# Exploring substitutions in a minibinder for a DUF86 protein

The binder covers a mostly helical surface of the DUF86 domain-containing protein from Criibacterium bergeronii, where nonpolar side chains lie among charged ones and short loops border the site. The binder itself has 76 residues and three helices.

Target sequence: MLNSDKIALKQILSEIEMGYEIVDEVDIYDFLDDEILKRALAMTFINMAEFVISLSKEIRENTTHIPWLCIVDIRDTIIHNYQTFKMQVLYNIVKVEFTALKFELEKILEMDS

Starting binder: SEEEFEEIAEKKREALREIFEDMGLDEEDIEEFIEEYMEIFYEVVEKYGSPPKFVTPEIMEEFDEIFDEAMEVAQQ

Co-folded model of the target and the binder:
Amino acid sequence: MLNSDKIALKQILSEIEMGYEIVDEVDIYDFLDDEILKRALAMTFINMAEFVISLSKEIRENTTHIPWLCIVDIRDTIIHNYQTFKMQVLYNIVKVEFTALKFELEKILEMDS
Amino acid sequence: SEEEFEEIAEKKREALREIFEDMGLDEEDIEEFIEEYMEIFYEVVEKYGSPPKFVTPEIMEEFDEIFDEAMEVAQQ
Repeated sequence: MLNSDKIALKQILSEIEMGYEIVDEVDIYDFLDDEILKRALAMTFINMAEFVISLSKEIRENTTHIPWLCIVDIRDTIIHNYQTFKMQVLYNIVKVEFTALKFELEKILEMDS
Repeated sequence: SEEEFEEIAEKKREALREIFEDMGLDEEDIEEFIEEYMEIFYEVVEKYGSPPKFVTPEIMEEFDEIFDEAMEVAQQ
């Protein structure tokens, strides 16, 4: 694994932690009513996708169980369709998917420690 | 790996329960929506292999529709 891949993976993990912090003790209705939290979470996903894009092809091809393409597709949708994007999608991904994603990323970093 | 999969599945069930409880759904509706989500999750796993499981926009829409339906029921 390249040093740049290790840095990018840690940056993705940092965005995951930001996602947790944004929705911490916030239910779906409070989130959807909060324009600041929605913008913060949207930017979190955009940043995460930028770090995913910076990963080497080798890392992405050796970790096909991780939804790299879905993460990038979410970024593209946010950028091009922000005013119509369903922000609950991001909230639900943080709540339901981030724990598994974090676990898989930490496994990659541990194998190359 | 089977232990890791079972742990991921259990964590998803716990997260889904929290979301649906926050919506104000009763226990019967919560269990029904969790099972709908998990059926799609297991079908994706069976078709595409181990996690992650929603590799296409169409599959992501199926999950999102469950949350939309749950929010509609909660507002009744």

All structures and binding effects described here are computed, and however plausible they seem, none has been measured. Each step makes substitutions in the binder and compares the variant with the reference, the best design up to that point.

## A15M and A74S

What happens with A15M in helix 1 and A74S in helix 3? The variant ranks far worse and is dropped. Binder A15 rests against target V96, while A74 only grazes target Y29. The variant cannot be placed reliably on the target. Methionine may crowd a spot suited to alanine, but its effect cannot be separated from the serine's.

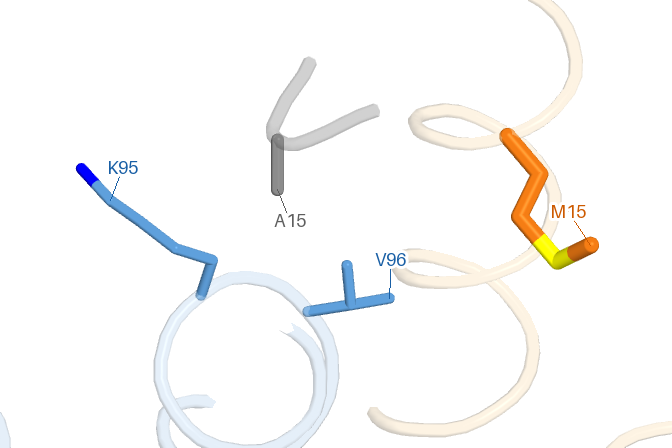
A15M is overlaid on the reference pose near target K95 and V96, with the old side chain gray, the new one orange and target residues blue. The close-ups each come from a single predicted structure, whose polar contacts are dashed; only those that persist from model to model count as bonds in the text.

## A15W, I19D and P52L

How do A15W and I19D in helix 1 fare with the loop substitution P52L? The predicted effect is strongly negative, so the starting design remains the reference. The original residues touch target V96, K95 and H65, respectively, and the variant has no dependable binding pose. A bulky ring at 15 or a charge replacing nonpolar I19 could be responsible, though leucine cannot be cleared.

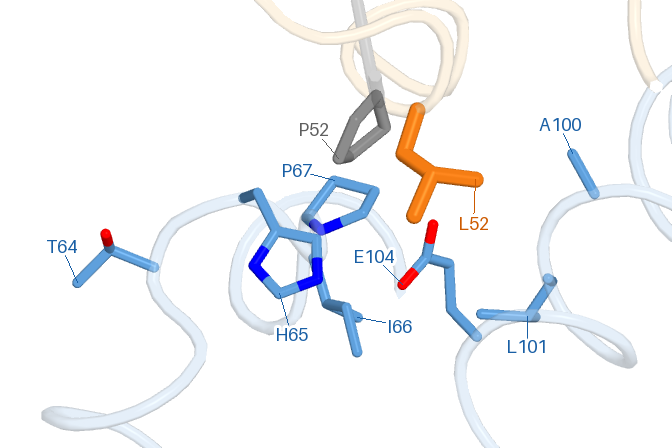
P52L is shown with target H65, P67, A100 and E104.

## P52I, P57N and M60L

What follows from P52I in the loop, with P57N and M60L in helix 3? This variant ranks better and becomes the reference. Proline at 52 lies against target H65, whereas isoleucine reaches P67, A100, L101 and E104. Binder L60 keeps methionine's contacts with target C70 and I74 and adds I93.

Binder N57 brushes target D73, where proline has no lasting contact, and binder D64 gains a hydrogen bond to target Q88. Broader nonpolar packing is a plausible reason for the gain, although the substitutions share the credit.

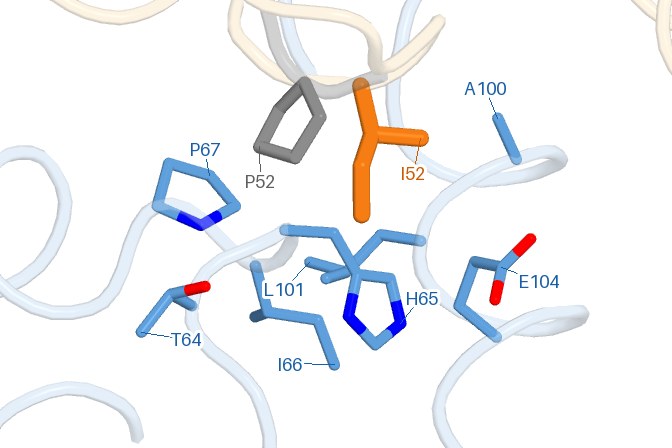
P52I is shown among target H65, P67, A100, L101 and E104.

## E18S and D68E

Do E18S in helix 1 and D68E in helix 3 change the ranking? It stays about the same, and neither is kept. Serine gives up binder E18's salt bridge to target K95. Glutamate at 68 preserves aspartate's salt bridge to target K86 and hydrogen bond to Q88, and also leans on K86. Binder M71 loses touch with target Y29. The bridge to K95 appears dispensable, unless the longer acid compensates.

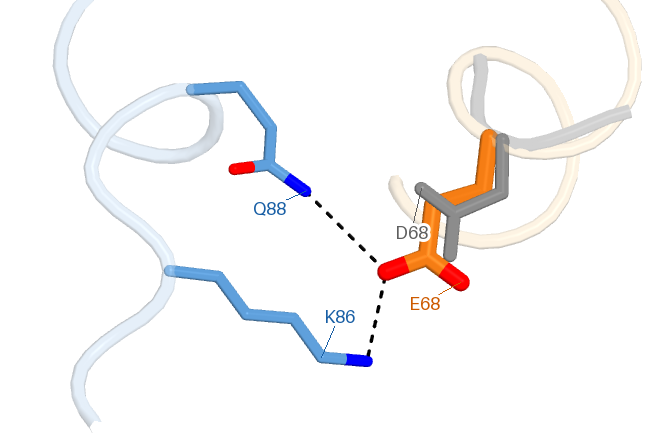
D68E is shown beside target K86 and Q88.

## K11A, L16I and D64Q

What about K11A and L16I in helix 1, plus D64Q in helix 3? Predicted binding is essentially unchanged, so the reference stands. Alanine loses lysine's contact with target T99, while isoleucine meets target V96 as leucine does. Neutral Q64 still touches target V89 but lacks aspartate's bonds to K86 and Q88.

Binder E18 and D68 also lose their links to target K95 and Q88, respectively, while the backbone of binder M23 gains a hydrogen bond to target Y29. These polar contacts seem to be negotiable.

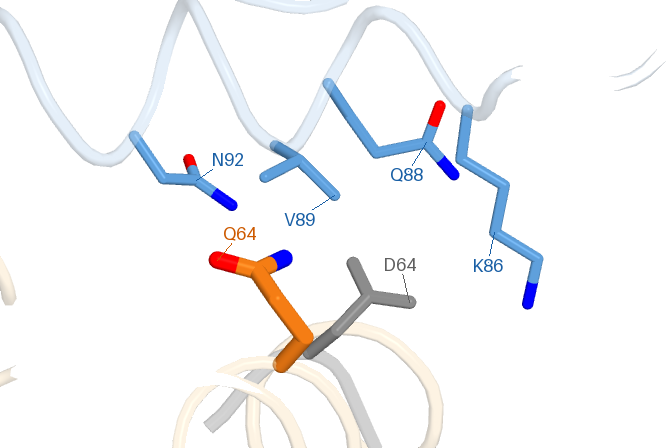
D64Q is shown with target K86, Q88, V89 and N92.

## L16K and M71F

How does the design respond to L16K in helix 1 and M71F in helix 3? It becomes a much poorer predicted binder, and both are discarded. Leucine sits against target V96 and methionine against target Y29, but no reliable pose emerges for their replacements. Lysine may bring charge into a nonpolar contact, or the rigid ring may fit less readily than flexible methionine.

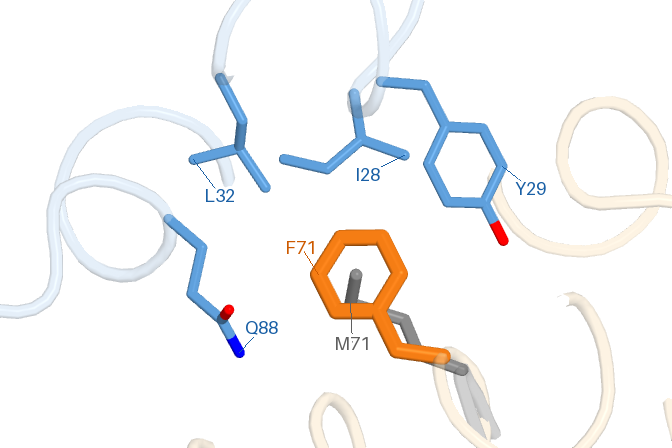
M71F is overlaid on the reference pose near target I28, Y29, L32 and Q88.

## K12N

What does K12N do in helix 1? It is predicted to improve binding and joins the reference. Lysine lies against target V96, hydrogen bonds to its backbone and forms a salt bridge with E97. Asparagine retains only the packing on V96.

Elsewhere, binder I8 gains target F103, and binder P51 gains target A100 and E104. Binder L60 loses target C70 and I74, and binder D64 loses its bond to target Q88. A shorter side chain may let the binder settle differently, outweighing the lost bonds.

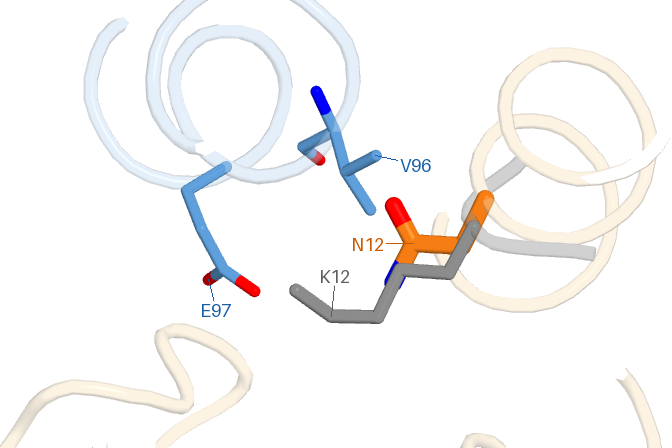
K12N is shown next to target V96 and E97.

## N57P

What if N57P restores the original proline in helix 3? The ranking hardly moves, and asparagine stays. In the current reference, binder N57 hydrogen bonds to target D73, whereas proline makes no persistent contact. That bond apparently contributes little, suggesting that the earlier joint gain owes more to I52, L60 or both.

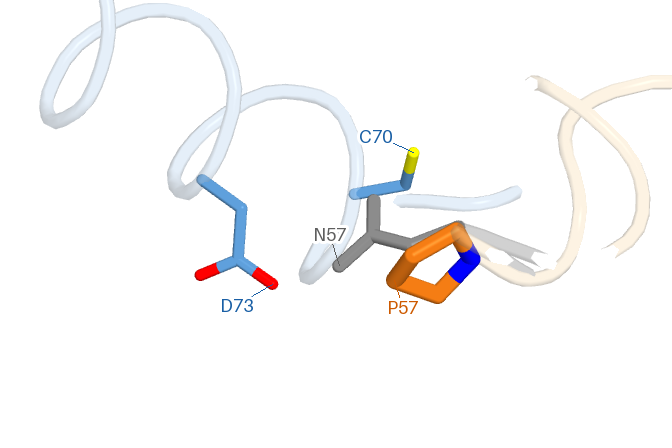
N57P is shown near target C70 and D73.

## S50Y

How does S50Y fare in the loop? The predicted effect is negative, so serine is retained. Serine touches target H65 and hydrogen bonds to its backbone. Tyrosine still touches H65 but trades that bond for packing and a hydrogen bond with target E104. Binder P51 loses target A100 and E104, and binder I8 loses target F103. The large ring may displace its neighbors.

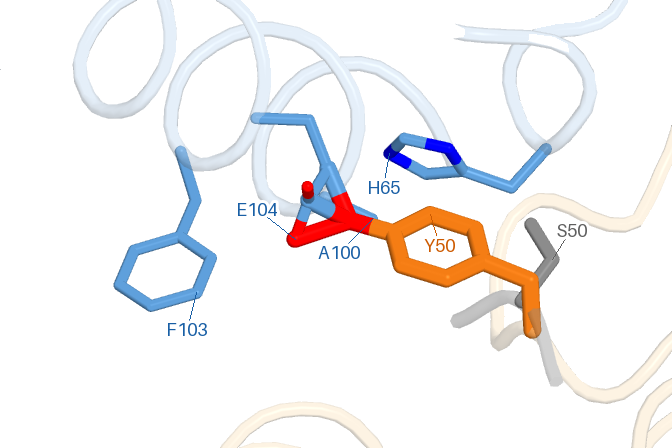
S50Y is shown with target H65, A100, F103 and E104.

## N12H

What is the effect of N12H in helix 1? The variant ranks far worse and is set aside. Histidine contacts target V96 just as asparagine does, and the only loss is between binder P51 and target E104. Those contacts do not explain so large a drop. Since asparagine outranks both lysine and histidine, this position may prefer a compact side chain.

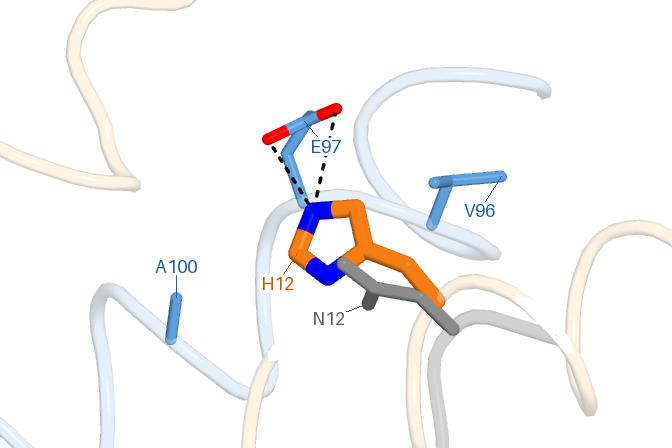
N12H is shown near target V96, E97 and A100.

## P51Q and K53G

Where do the loop substitutions P51Q and K53G lead? They give a better predicted binder, and both enter the reference. Proline rests on target A100 and E104, whereas glutamine only skims these and E97. Glycine gives up lysine's packing and salt bridge with target E97 but keeps the backbone hydrogen bond.

Binder F54 and L60 both gain contact with target I74, while binder M23 loses target Y29. Removing proline and adding glycine may free the loop to seat its nonpolar residues, though neither substitution is tested alone.

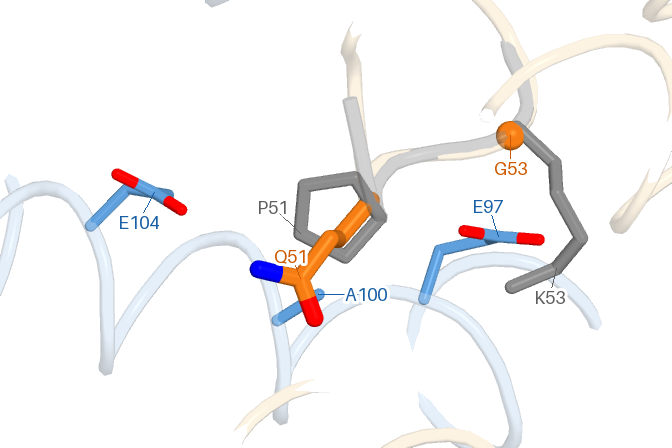
P51Q and K53G are shown with target E97, A100 and E104.

## E18R, D22N and F67I

What comes of E18R and D22N in helix 1, with F67I in helix 3? Together they are predicted to impair binding severely, and none is kept. Arginine loses glutamate's salt bridge to target K95 and finds no stable partner. Binder N22 and I67 maintain their predecessors' contacts with target D27 and N92, respectively.

Losing that bridge is tolerated in the E18S variant, so it is an unlikely explanation by itself. Repulsion from target K95 or removal of the aromatic ring might matter more.

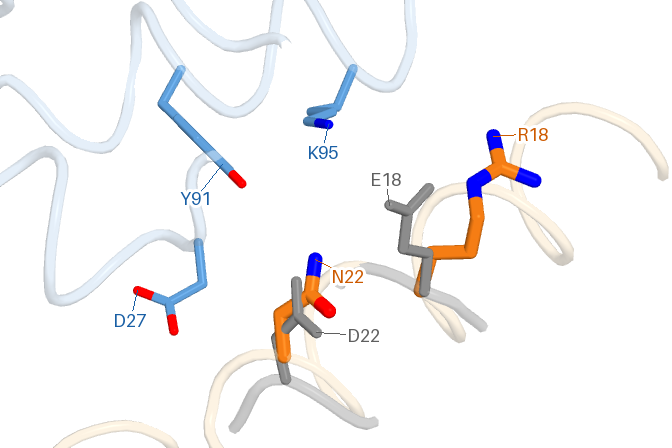
E18R and D22N are shown with target D27, Y91 and K95.

## I52K and L60E

How do I52K in the loop and L60E in helix 3 compare with the reference? They rank far worse and are dropped. Binder I52 nestles among target I66, P67, A100, L101 and E104, while L60 meets target I74, V89 and I93. The variant has no trustworthy pose. Both substitutions put charge into largely nonpolar surroundings, where giving up water is probably costly.

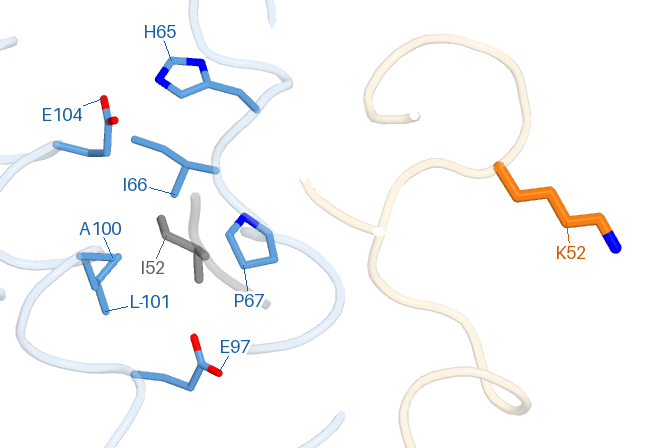
I52K is overlaid on the reference pose among target I66, P67, A100, L101 and E104.

## E4L

Does E4L, near the start of helix 1, make a difference? The predicted effect is neutral, and glutamate stays. Leucine keeps the contact with target F103 but cannot form glutamate's salt bridge to K107. Binder I8 loses target F103, while binder M23 regains target Y29. Position 4 seems able to manage without its charge.

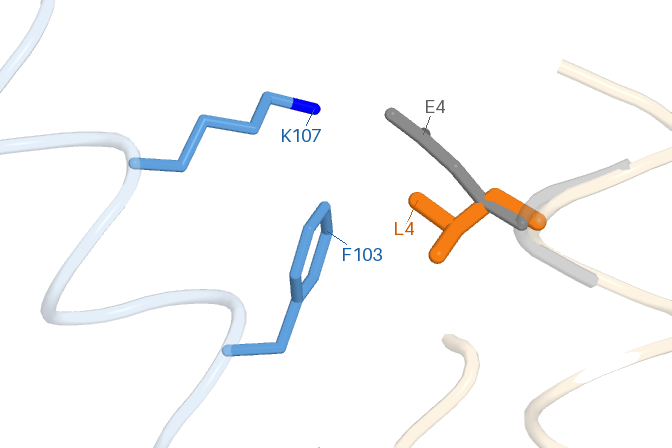
E4L is shown beside target F103 and K107.

## I8M and I52V

What results from I8M in helix 1 and I52V in the loop? The variant ranks level with the reference and is not adopted. Methionine adds target T99 to isoleucine's contacts with A100 and F103, while binder K11 loses T99. Valine at 52 holds target P67, A100 and L101 but no longer reaches I66 or E104. A smaller branched residue appears adequate there, at least alongside M8.

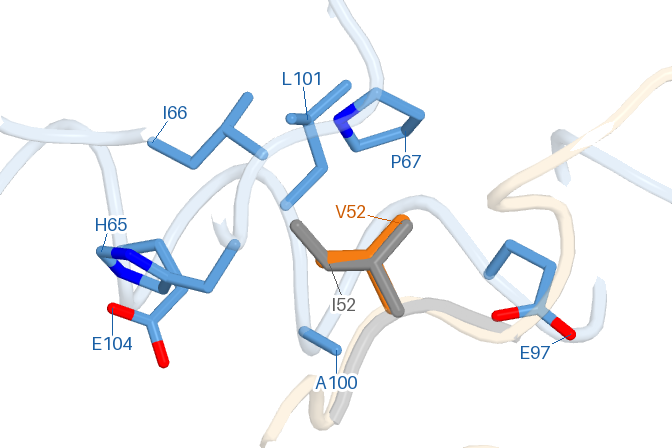
I52V is shown among target I66, P67, A100, L101 and E104.

## E4R, D64G and F67M

What happens when E4R in helix 1 accompanies D64G and F67M in helix 3? The design is a poorer predicted binder, so the reference holds. Arginine still touches target F103 but loses the bridge to K107. Glycine abandons aspartate's contacts with target K86 and V89, while methionine, like phenylalanine, meets target N92.

Binder I19 and M23 gain target Y91 and Y29, while binder I8 and K11 lose target F103 and T99. Earlier variants tolerate losing either salt bridge, so charge repulsion, a helix weakened by glycine or the missing ring are likelier causes.

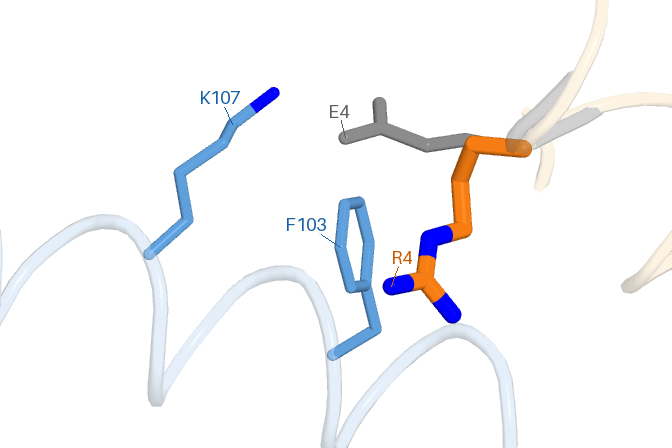
E4R is shown beside target F103 and K107.

## E4F, L60F and F67L

How does E4F in helix 1 combine with L60F and F67L in helix 3? The predicted effect is strongly negative, and all are discarded. Binder F4 touches target F103 without the bridge to K107. Binder F60 meets target I74, V89 and I93 as leucine does, and L67 adds target Q88 to the contact with N92.

Binder I19 gains target Y91, binder M23 gains target I28 and Y29, and binder I8 loses target F103. The contacts leave the decline unexplained, although moving aromatic bulk could disturb the fit.

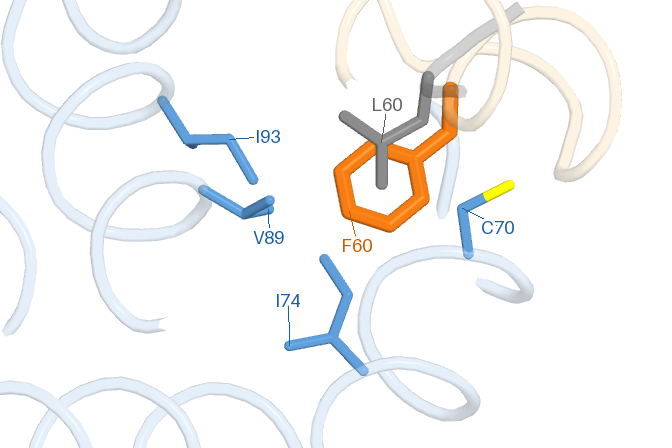
L60F is shown with target C70, I74, V89 and I93.

## V55I

What does V55I bring to the loop? Predicted binding stays much the same, and valine remains. Valine only glances off target P67 and C70, whereas the slightly larger isoleucine lies against H65 and P67. Closer contact at this edge of the site apparently adds little.

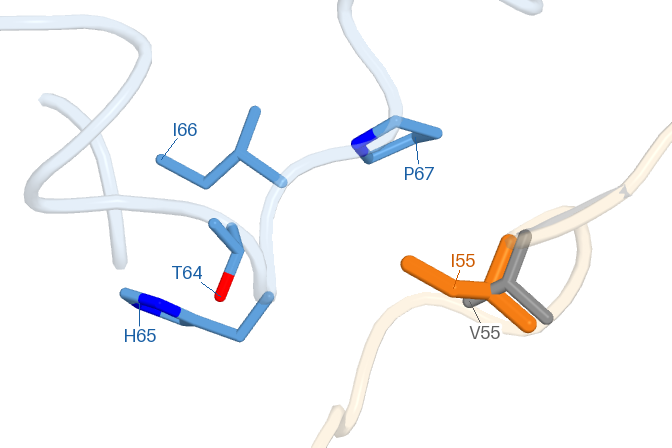
V55I is shown near target T64, H65, I66 and P67.

## Q51N and F54M

How do Q51N and F54M affect the loop? The variant ranks about the same, so neither is carried forward. Glutamine's light contacts with target E97, A100 and E104 shrink to A100 alone. Phenylalanine spans target P67, C70, I71, I74, I93 and E97, while methionine keeps I93 and E97 and makes a backbone hydrogen bond to E97. Binder I8 shifts from target F103 to T99. The new bond may offset the narrower packing.

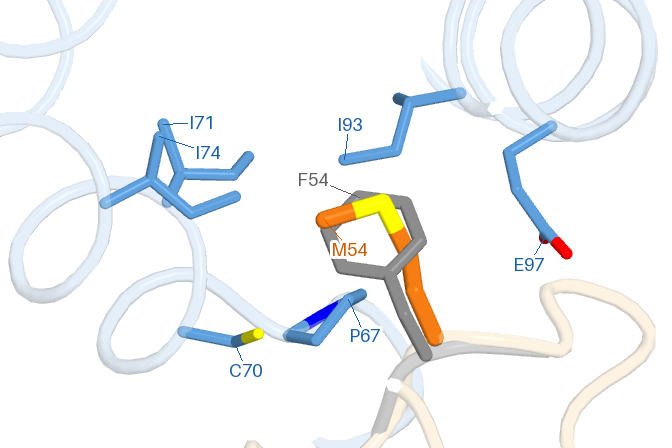
F54M is shown among target P67, C70, I71, I74, I93 and E97.

## What this target wants from a binder

The best design carries K12N, P51Q, P52I, K53G, P57N and M60L. It ranks far better than the start and has a confidently predicted interface.

Final binder: SEEEFEEIAEKNREALREIFEDMGLDEEDIEEFIEEYMEIFYEVVEKYGSQIGFVTNEILEEFDEIFDEAMEVAQQ

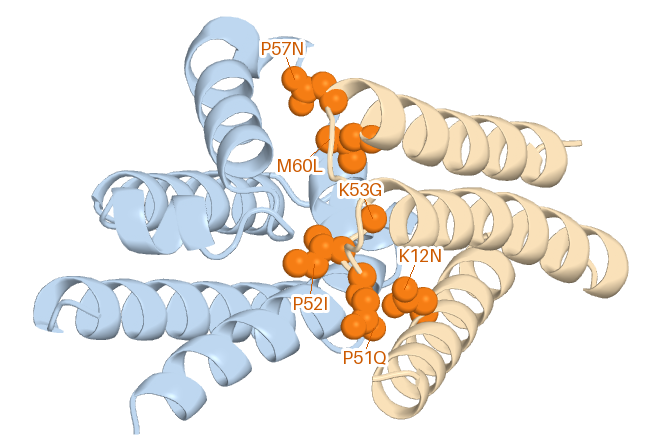
The final complex shows the target in pale blue, the binder in pale orange and side chains that differ from the start as orange spheres.

The predictions favor nonpolar residues at the heart of the interface: a branched side chain at binder 52 against target P67, A100 and L101, phenylalanine or methionine at 54 beside target I93, and leucine at 60 against target I74, V89 and I93. Around target V96, they favor compact asparagine at binder 12, with alanine at 15 and leucine or isoleucine at 16.

In the loop, the preferred pattern is serine at 50, bonded to the backbone of target H65, and glutamine at 51 paired with glycine at 53, whose backbone bonds to target E97. The salt bridges from binder 4, 18 and 64 appear more negotiable.

The clearest things to avoid are histidine at 12 and tyrosine at 50, each predicted to impair binding on its own. Combined substitutions also argue, less certainly, against bulk at 15, charge at 16, 19, 52 or 60, and replacing binder F67.